Biochemist: How does a nanobody grip a site made mostly of loops, where exposed backbone and hydrophobic side chains lie among charges of both signs?

The target is ribonuclease H from Idiomarina loihiensis: MSNSKTVHLYTDGSCLGNPGPGGYGAVLEYGKHHKELSQGYRLTTNNRMEMLATIAGLRELKRSCHVILTTDSQYVKQGVEQWMHRWKQNGWRTSARKAVKNKDLWQQLDEEVNRHKVEWKWIKGHSGHKQNERCDELARDAATREPMLEDEGFGGE

The starting nanobody is: QVQLVESGGGSVQAGGSLRLSCAASGRTFSIDWMAWFRQAPGKERENVAVIWIGKERTYYAESVKGRFTISRDNAKNTVYLQMNSLKPEDTAVYYCAALALYRRPGGGPTGTLYWGQGTQVTVSS

Structural biologist: It has to match shape, charge and hydrogen bonding at once. All structures and outcomes here are computed, not measured. Numbering is sequential along each chain, rather than by an antibody scheme.

Biochemist: What does Arg57Trp do in the binder's CDR2?

Structural biologist: Arg57 forms a salt bridge with target Glu150 and a hydrogen bond to the backbone of target Phe154. Predicted binding is greatly reduced. Tryptophan finds no steady partner, and binder Asn47 loses its hydrogen bond to target Pro19. The missing charge probably matters.

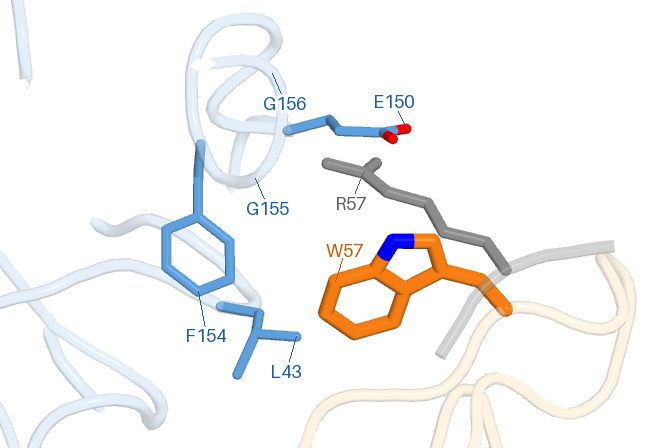
Arg57Trp, with the old side chain gray, the new one orange, and target residues including Glu150 and Phe154 blue. Each close-up shows one of several predicted models, with close polar atoms joined by dashes; the description keeps to bonds found in a majority of the models.

Biochemist: And Val50Phe with Tyr59Asn, also in CDR2?

Structural biologist: Val50 rests against target Leu43, and Tyr59 against target Pro19 and Phe154. The variant underperforms badly in silico. Phe50 still meets Leu43, but Asn59 has no lasting contact and the binder shifts. Either mutation could be responsible.

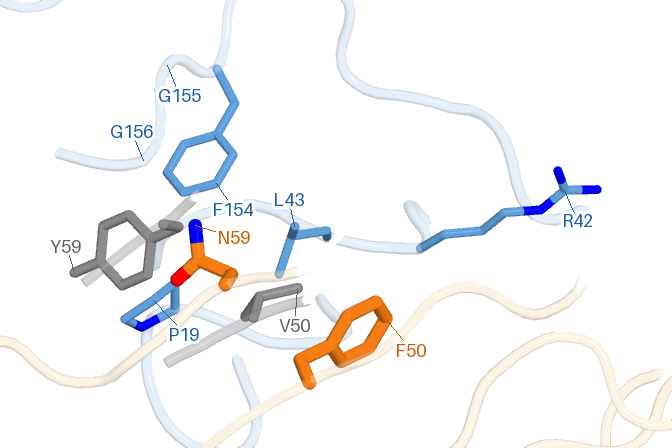
Val50Phe and Tyr59Asn, with target Pro19, Leu43 and Phe154.

Biochemist: What about Leu99Phe with Leu113Asn in CDR3?

Structural biologist: Both leucines touch target Pro21, and Leu99 also meets target Arg42. The calculation strongly disfavors the pair. No reliable pose emerges, so contacts cannot explain why.

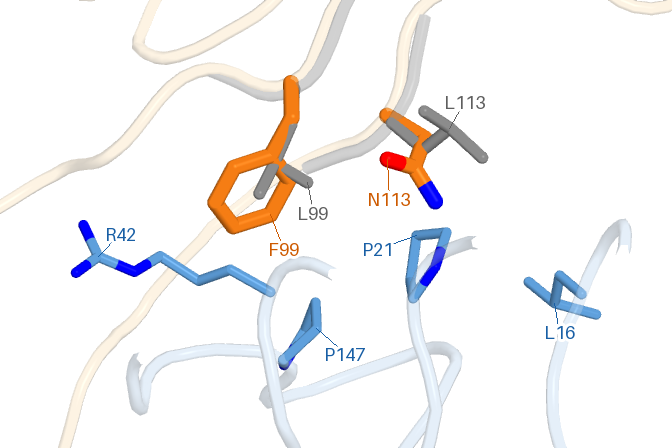
Leu99Phe and Leu113Asn laid onto the earlier pose, with target Leu16, Pro21 and Arg42.

Biochemist: How does Lys55Ser fare?

Structural biologist: Lys55 gives CDR2 another salt bridge to target Glu150. The mutation is predicted to impair binding severely. Serine makes no stable contact, and binder Asn47 again loses its bond to target Pro19. Glu150 seems to prefer two positive partners.

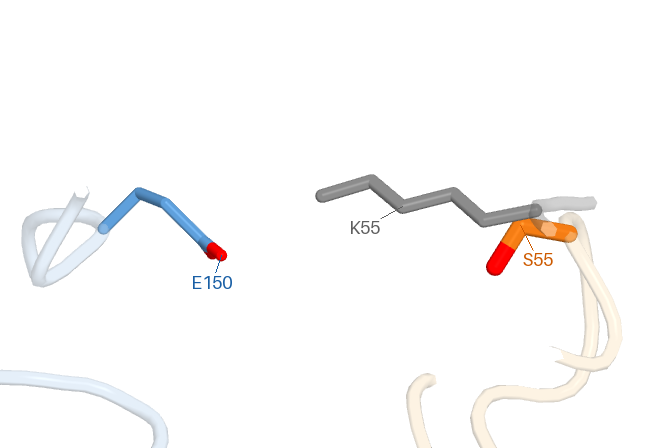
Lys55Ser, with target Glu150.

Biochemist: And Lys55Asn together with Leu99Phe?

Structural biologist: These replace that same partner of Glu150 and the leucine against target Pro21 and Arg42. Predicted binding is sharply reduced. In a shifted pose, Phe99 keeps both contacts and adds target Met148, while binder Pro109 and Gly111 engage target Glu146 and Thr144. Asn55 is left unpartnered, so the lost salt bridge may outweigh those gains, though Phe99 could also hurt.

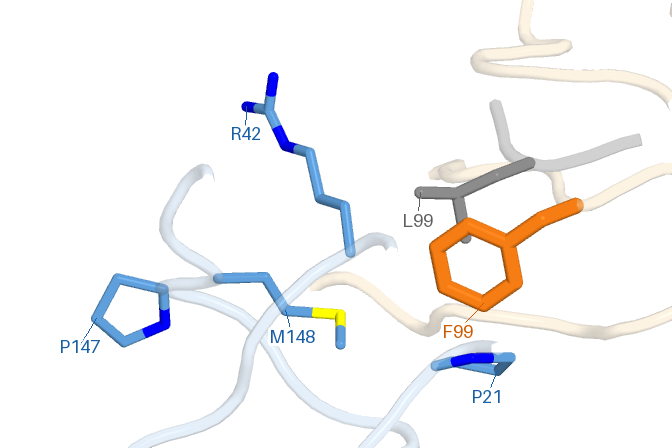
Leu99Phe, with target Pro21, Arg42 and Met148.

Biochemist: What happens with Trp52Ile and Gly111Ala?

Structural biologist: Trp52 in CDR2 lies against target Leu43 and Phe154, while Gly111 in CDR3 has no steady contact. This variant outperforms the start in silico and becomes the working design, carrying both mutations forward.

Ile52 keeps only Leu43. Ala111 touches target Met148 and makes a backbone-to-backbone hydrogen bond with target Thr144. The binder shifts, bringing its Tyr59, Leu113 and Trp115 against target Gly155, Leu16 and Gly17, respectively. Target Pro19 loses its Tyr59 contact and its Asn47 hydrogen bond, so that bond looks dispensable. The new seating may explain the gain, but neither mutation can be credited alone.

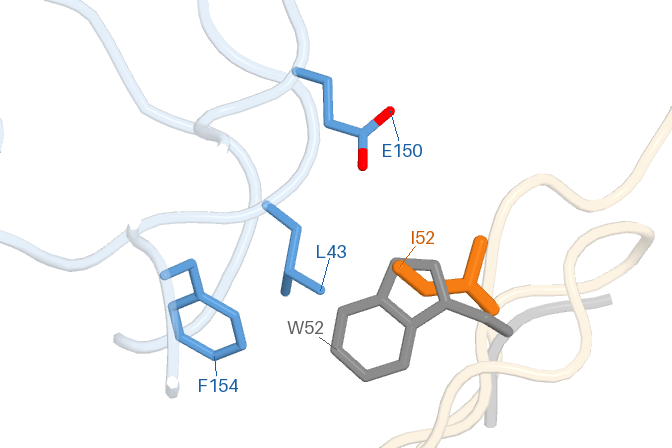
Trp52Ile, with target Leu43, Glu150 and Phe154.

Biochemist: From there, what do Tyr59Val and Leu113Glu do?

Structural biologist: Tyr59 now contacts target Phe154 and Gly155, and Leu113 target Leu16 and Pro21. The pair is predicted to destabilize the complex greatly. The pose moves, Val59 disengages, Glu113 only grazes target Leu16 and Gly17, and binder Val50 leaves target Leu43. Losing a ring and putting charge on a hydrophobic patch are both plausible costs.

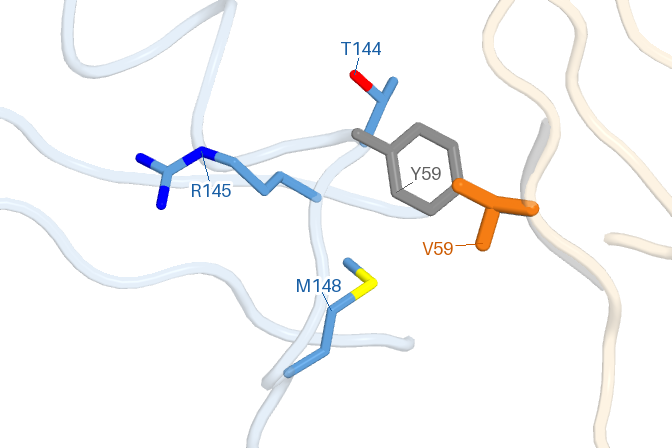
Tyr59Val, with the old binder laid onto the new pose and target Thr144, Arg145 and Met148.

Biochemist: And Leu99Ile?

Structural biologist: Leu99 sits against target Pro21 and Arg42. Its isomer is heavily disfavored by the calculation. Ile99 keeps Pro21 but trades Arg42 for target Leu16. Binder Trp33 loses its hold on target Leu43 and the Arg42 backbone, and binder Leu113 leaves Pro21. Branching nearer the backbone may disturb the neighbors' packing.

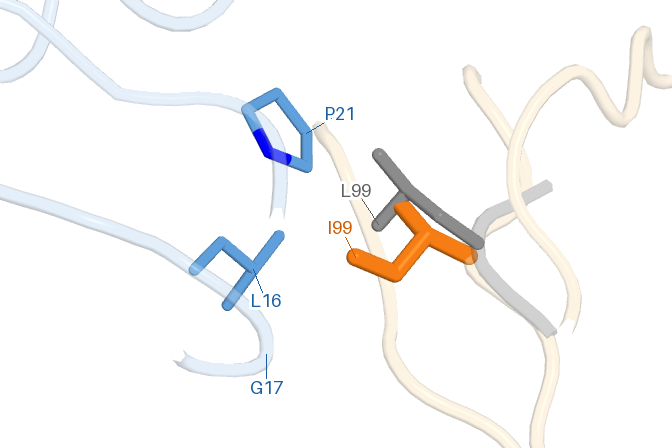
Leu99Ile, with the old binder laid onto the new pose and target Leu16, Gly17 and Pro21.

Biochemist: What about Tyr59Asp?

Structural biologist: It replaces the ring against target Phe154 and Gly155, and predicted binding is much reduced. The pose is too uncertain to interpret, but a need for a large nonpolar face would also fit the variants containing Asn59 and Val59.

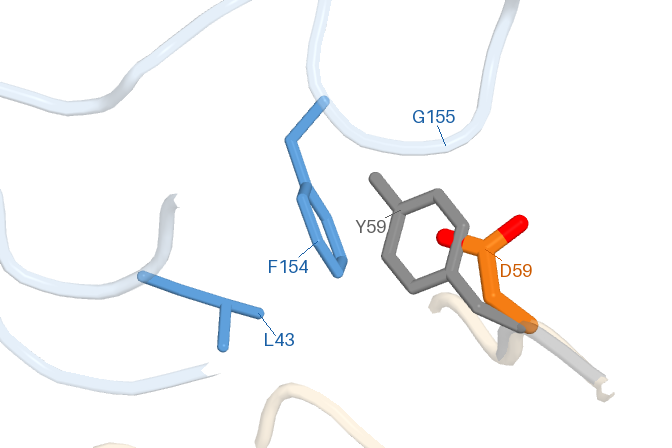
Tyr59Asp laid onto the earlier pose, with target Leu43, Phe154 and Gly155.

Biochemist: How does Val50Phe do alone?

Structural biologist: Valine touches target Leu43. The variant underperforms the working design by a wide margin in silico. Phe50 keeps Leu43 and adds target Pro19, while binder Trp115 loses target Gly17. The ring may be too bulky, though the contacts hardly explain so large a drop.

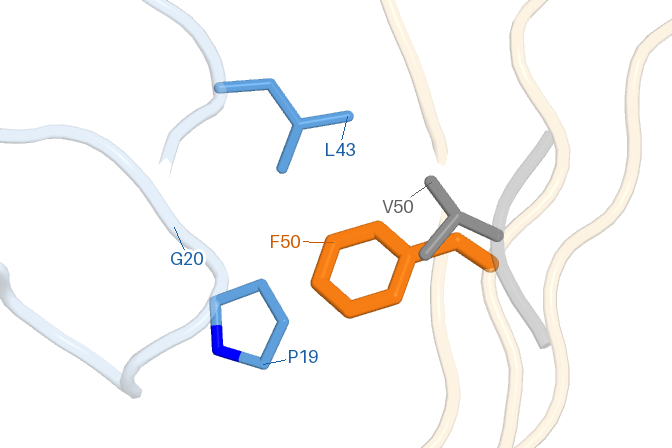
Val50Phe, with target Pro19, Gly20 and Leu43.

Biochemist: And Pro109Val in CDR3?

Structural biologist: Proline leans on target Glu146. Predicted binding is essentially unchanged, so the working design stays. Valine just brushes target Thr144, Arg145 and Glu146, suggesting that proline's packing contributes little.

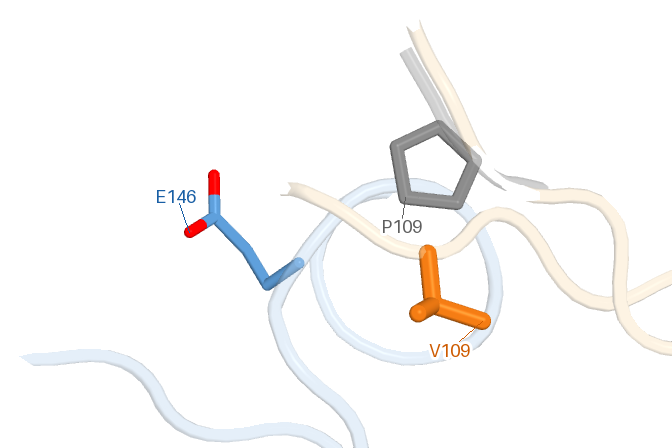
Pro109Val, with target Glu146.

Biochemist: What comes of Leu99Lys with Leu113Phe?

Structural biologist: The leucines share target Pro21, with Leu99 also on target Arg42 and Leu113 on target Leu16. The pair is predicted to impair binding greatly. There is no dependable pose, so repulsion between lysine and Arg42, or crowding by phenylalanine, remains conjecture.

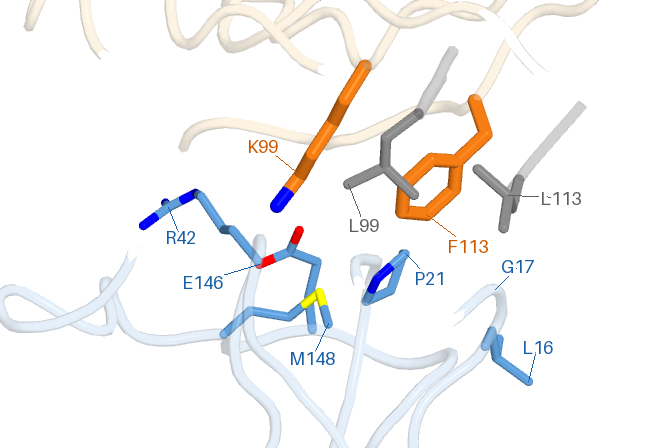
Leu99Lys and Leu113Phe, with target Leu16, Pro21 and Arg42.

Biochemist: And Arg57Tyr?

Structural biologist: Arg57 still pairs with target Glu150. The calculation strongly disfavors tyrosine, which makes no persistent contact. Binder Tyr59 exchanges target Gly155 for Pro19, and binder Trp115 leaves target Gly17. As with tryptophan, an aromatic ring apparently cannot replace the charge.

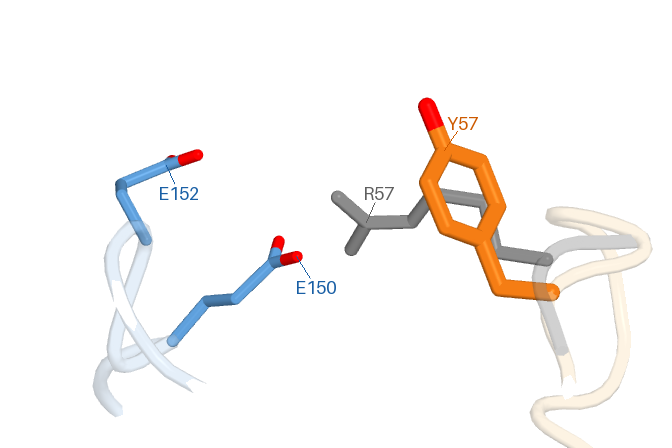
Arg57Tyr, with target Glu150 and Glu152.

Biochemist: What about Pro109Ser with Thr110Val?

Structural biologist: Pro109 rests on target Glu146, while Thr110 only skims target Thr144. The variant performs about equally in silico and is not kept. Ser109 lightly touches target Arg145 and Glu146, and Val110 still skims Thr144. Such marginal contacts probably matter little.

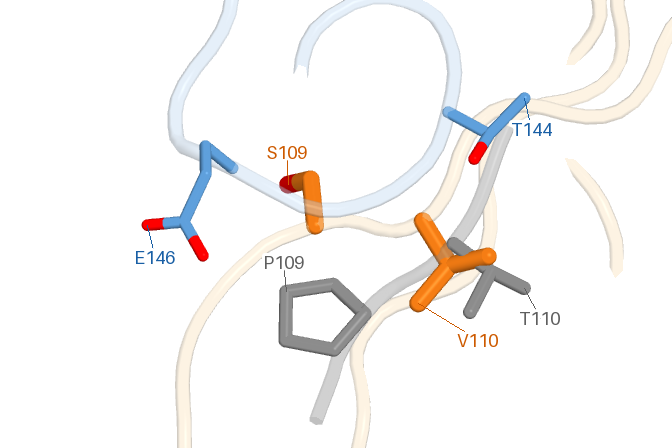
Pro109Ser and Thr110Val, with target Thr144 and Glu146.

Biochemist: And Pro109Tyr?

Structural biologist: Again the proline against target Glu146 is replaced. Predicted binding is improved, and the mutation joins the working design. Tyr109 lies against target Glu146 and Met148 and forms backbone hydrogen bonds with Glu146. Binder Thr110 now meets target Arg145, although binder Arg104 also comes near that like charge. Since valine and serine change little, the larger ring may be what seats this loop for backbone pairing.

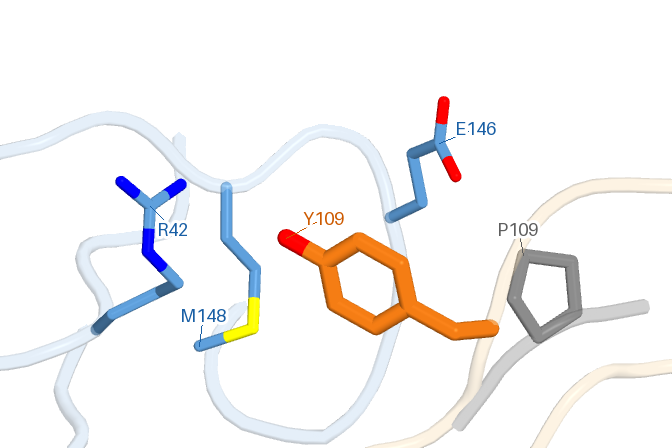
Pro109Tyr, with target Arg42, Glu146 and Met148.

Biochemist: Which design is best overall?

Structural biologist: The one with Trp52Ile, Pro109Tyr and Gly111Ala, which far outperforms the start in silico and has a confidently predicted interface: QVQLVESGGGSVQAGGSLRLSCAASGRTFSIDWMAWFRQAPGKERENVAVIIIGKERTYYAESVKGRFTISRDNAKNTVYLQMNSLKPEDTAVYYCAALALYRRPGGGYTATLYWGQGTQVTVSS

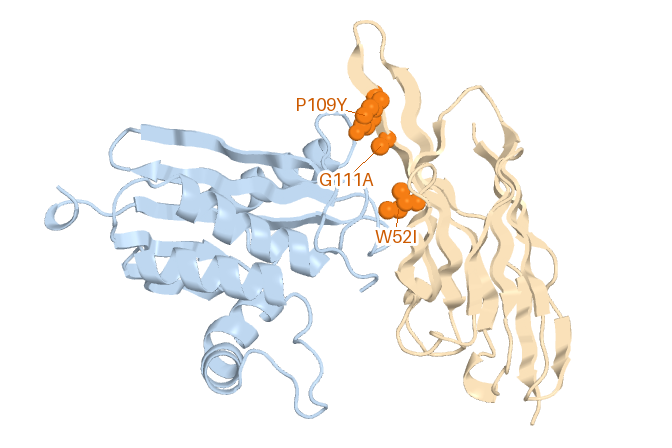
The final complex, with the target pale blue, the binder pale orange and side chains that differ from the start as orange spheres.

Biochemist: So what does this target want from a binder?

Structural biologist: The predictions favor positive side chains at binder positions 55 and 57 for target Glu150, and tyrosine at 59 against target Phe154 and Gly155. They favor leucines at 99 and 113 around target Pro21, and compact Val50 on target Leu43. Binder Asp32 and Trp33 also hold target Arg42 in the model, though no variant changes them.

In CDR3, they favor tyrosine at 109 and, together with Ile52 in CDR2, alanine at 111. Tyr109 and Ala111 both cover target Met148 while pairing with the backbone of target Glu146 and Thr144.

They disfavor removing either positive charge, bulk at 50, isoleucine at 99 and aspartate at 59. Polar or aromatic residues at 113 also look risky, although they appear only alongside other mutations.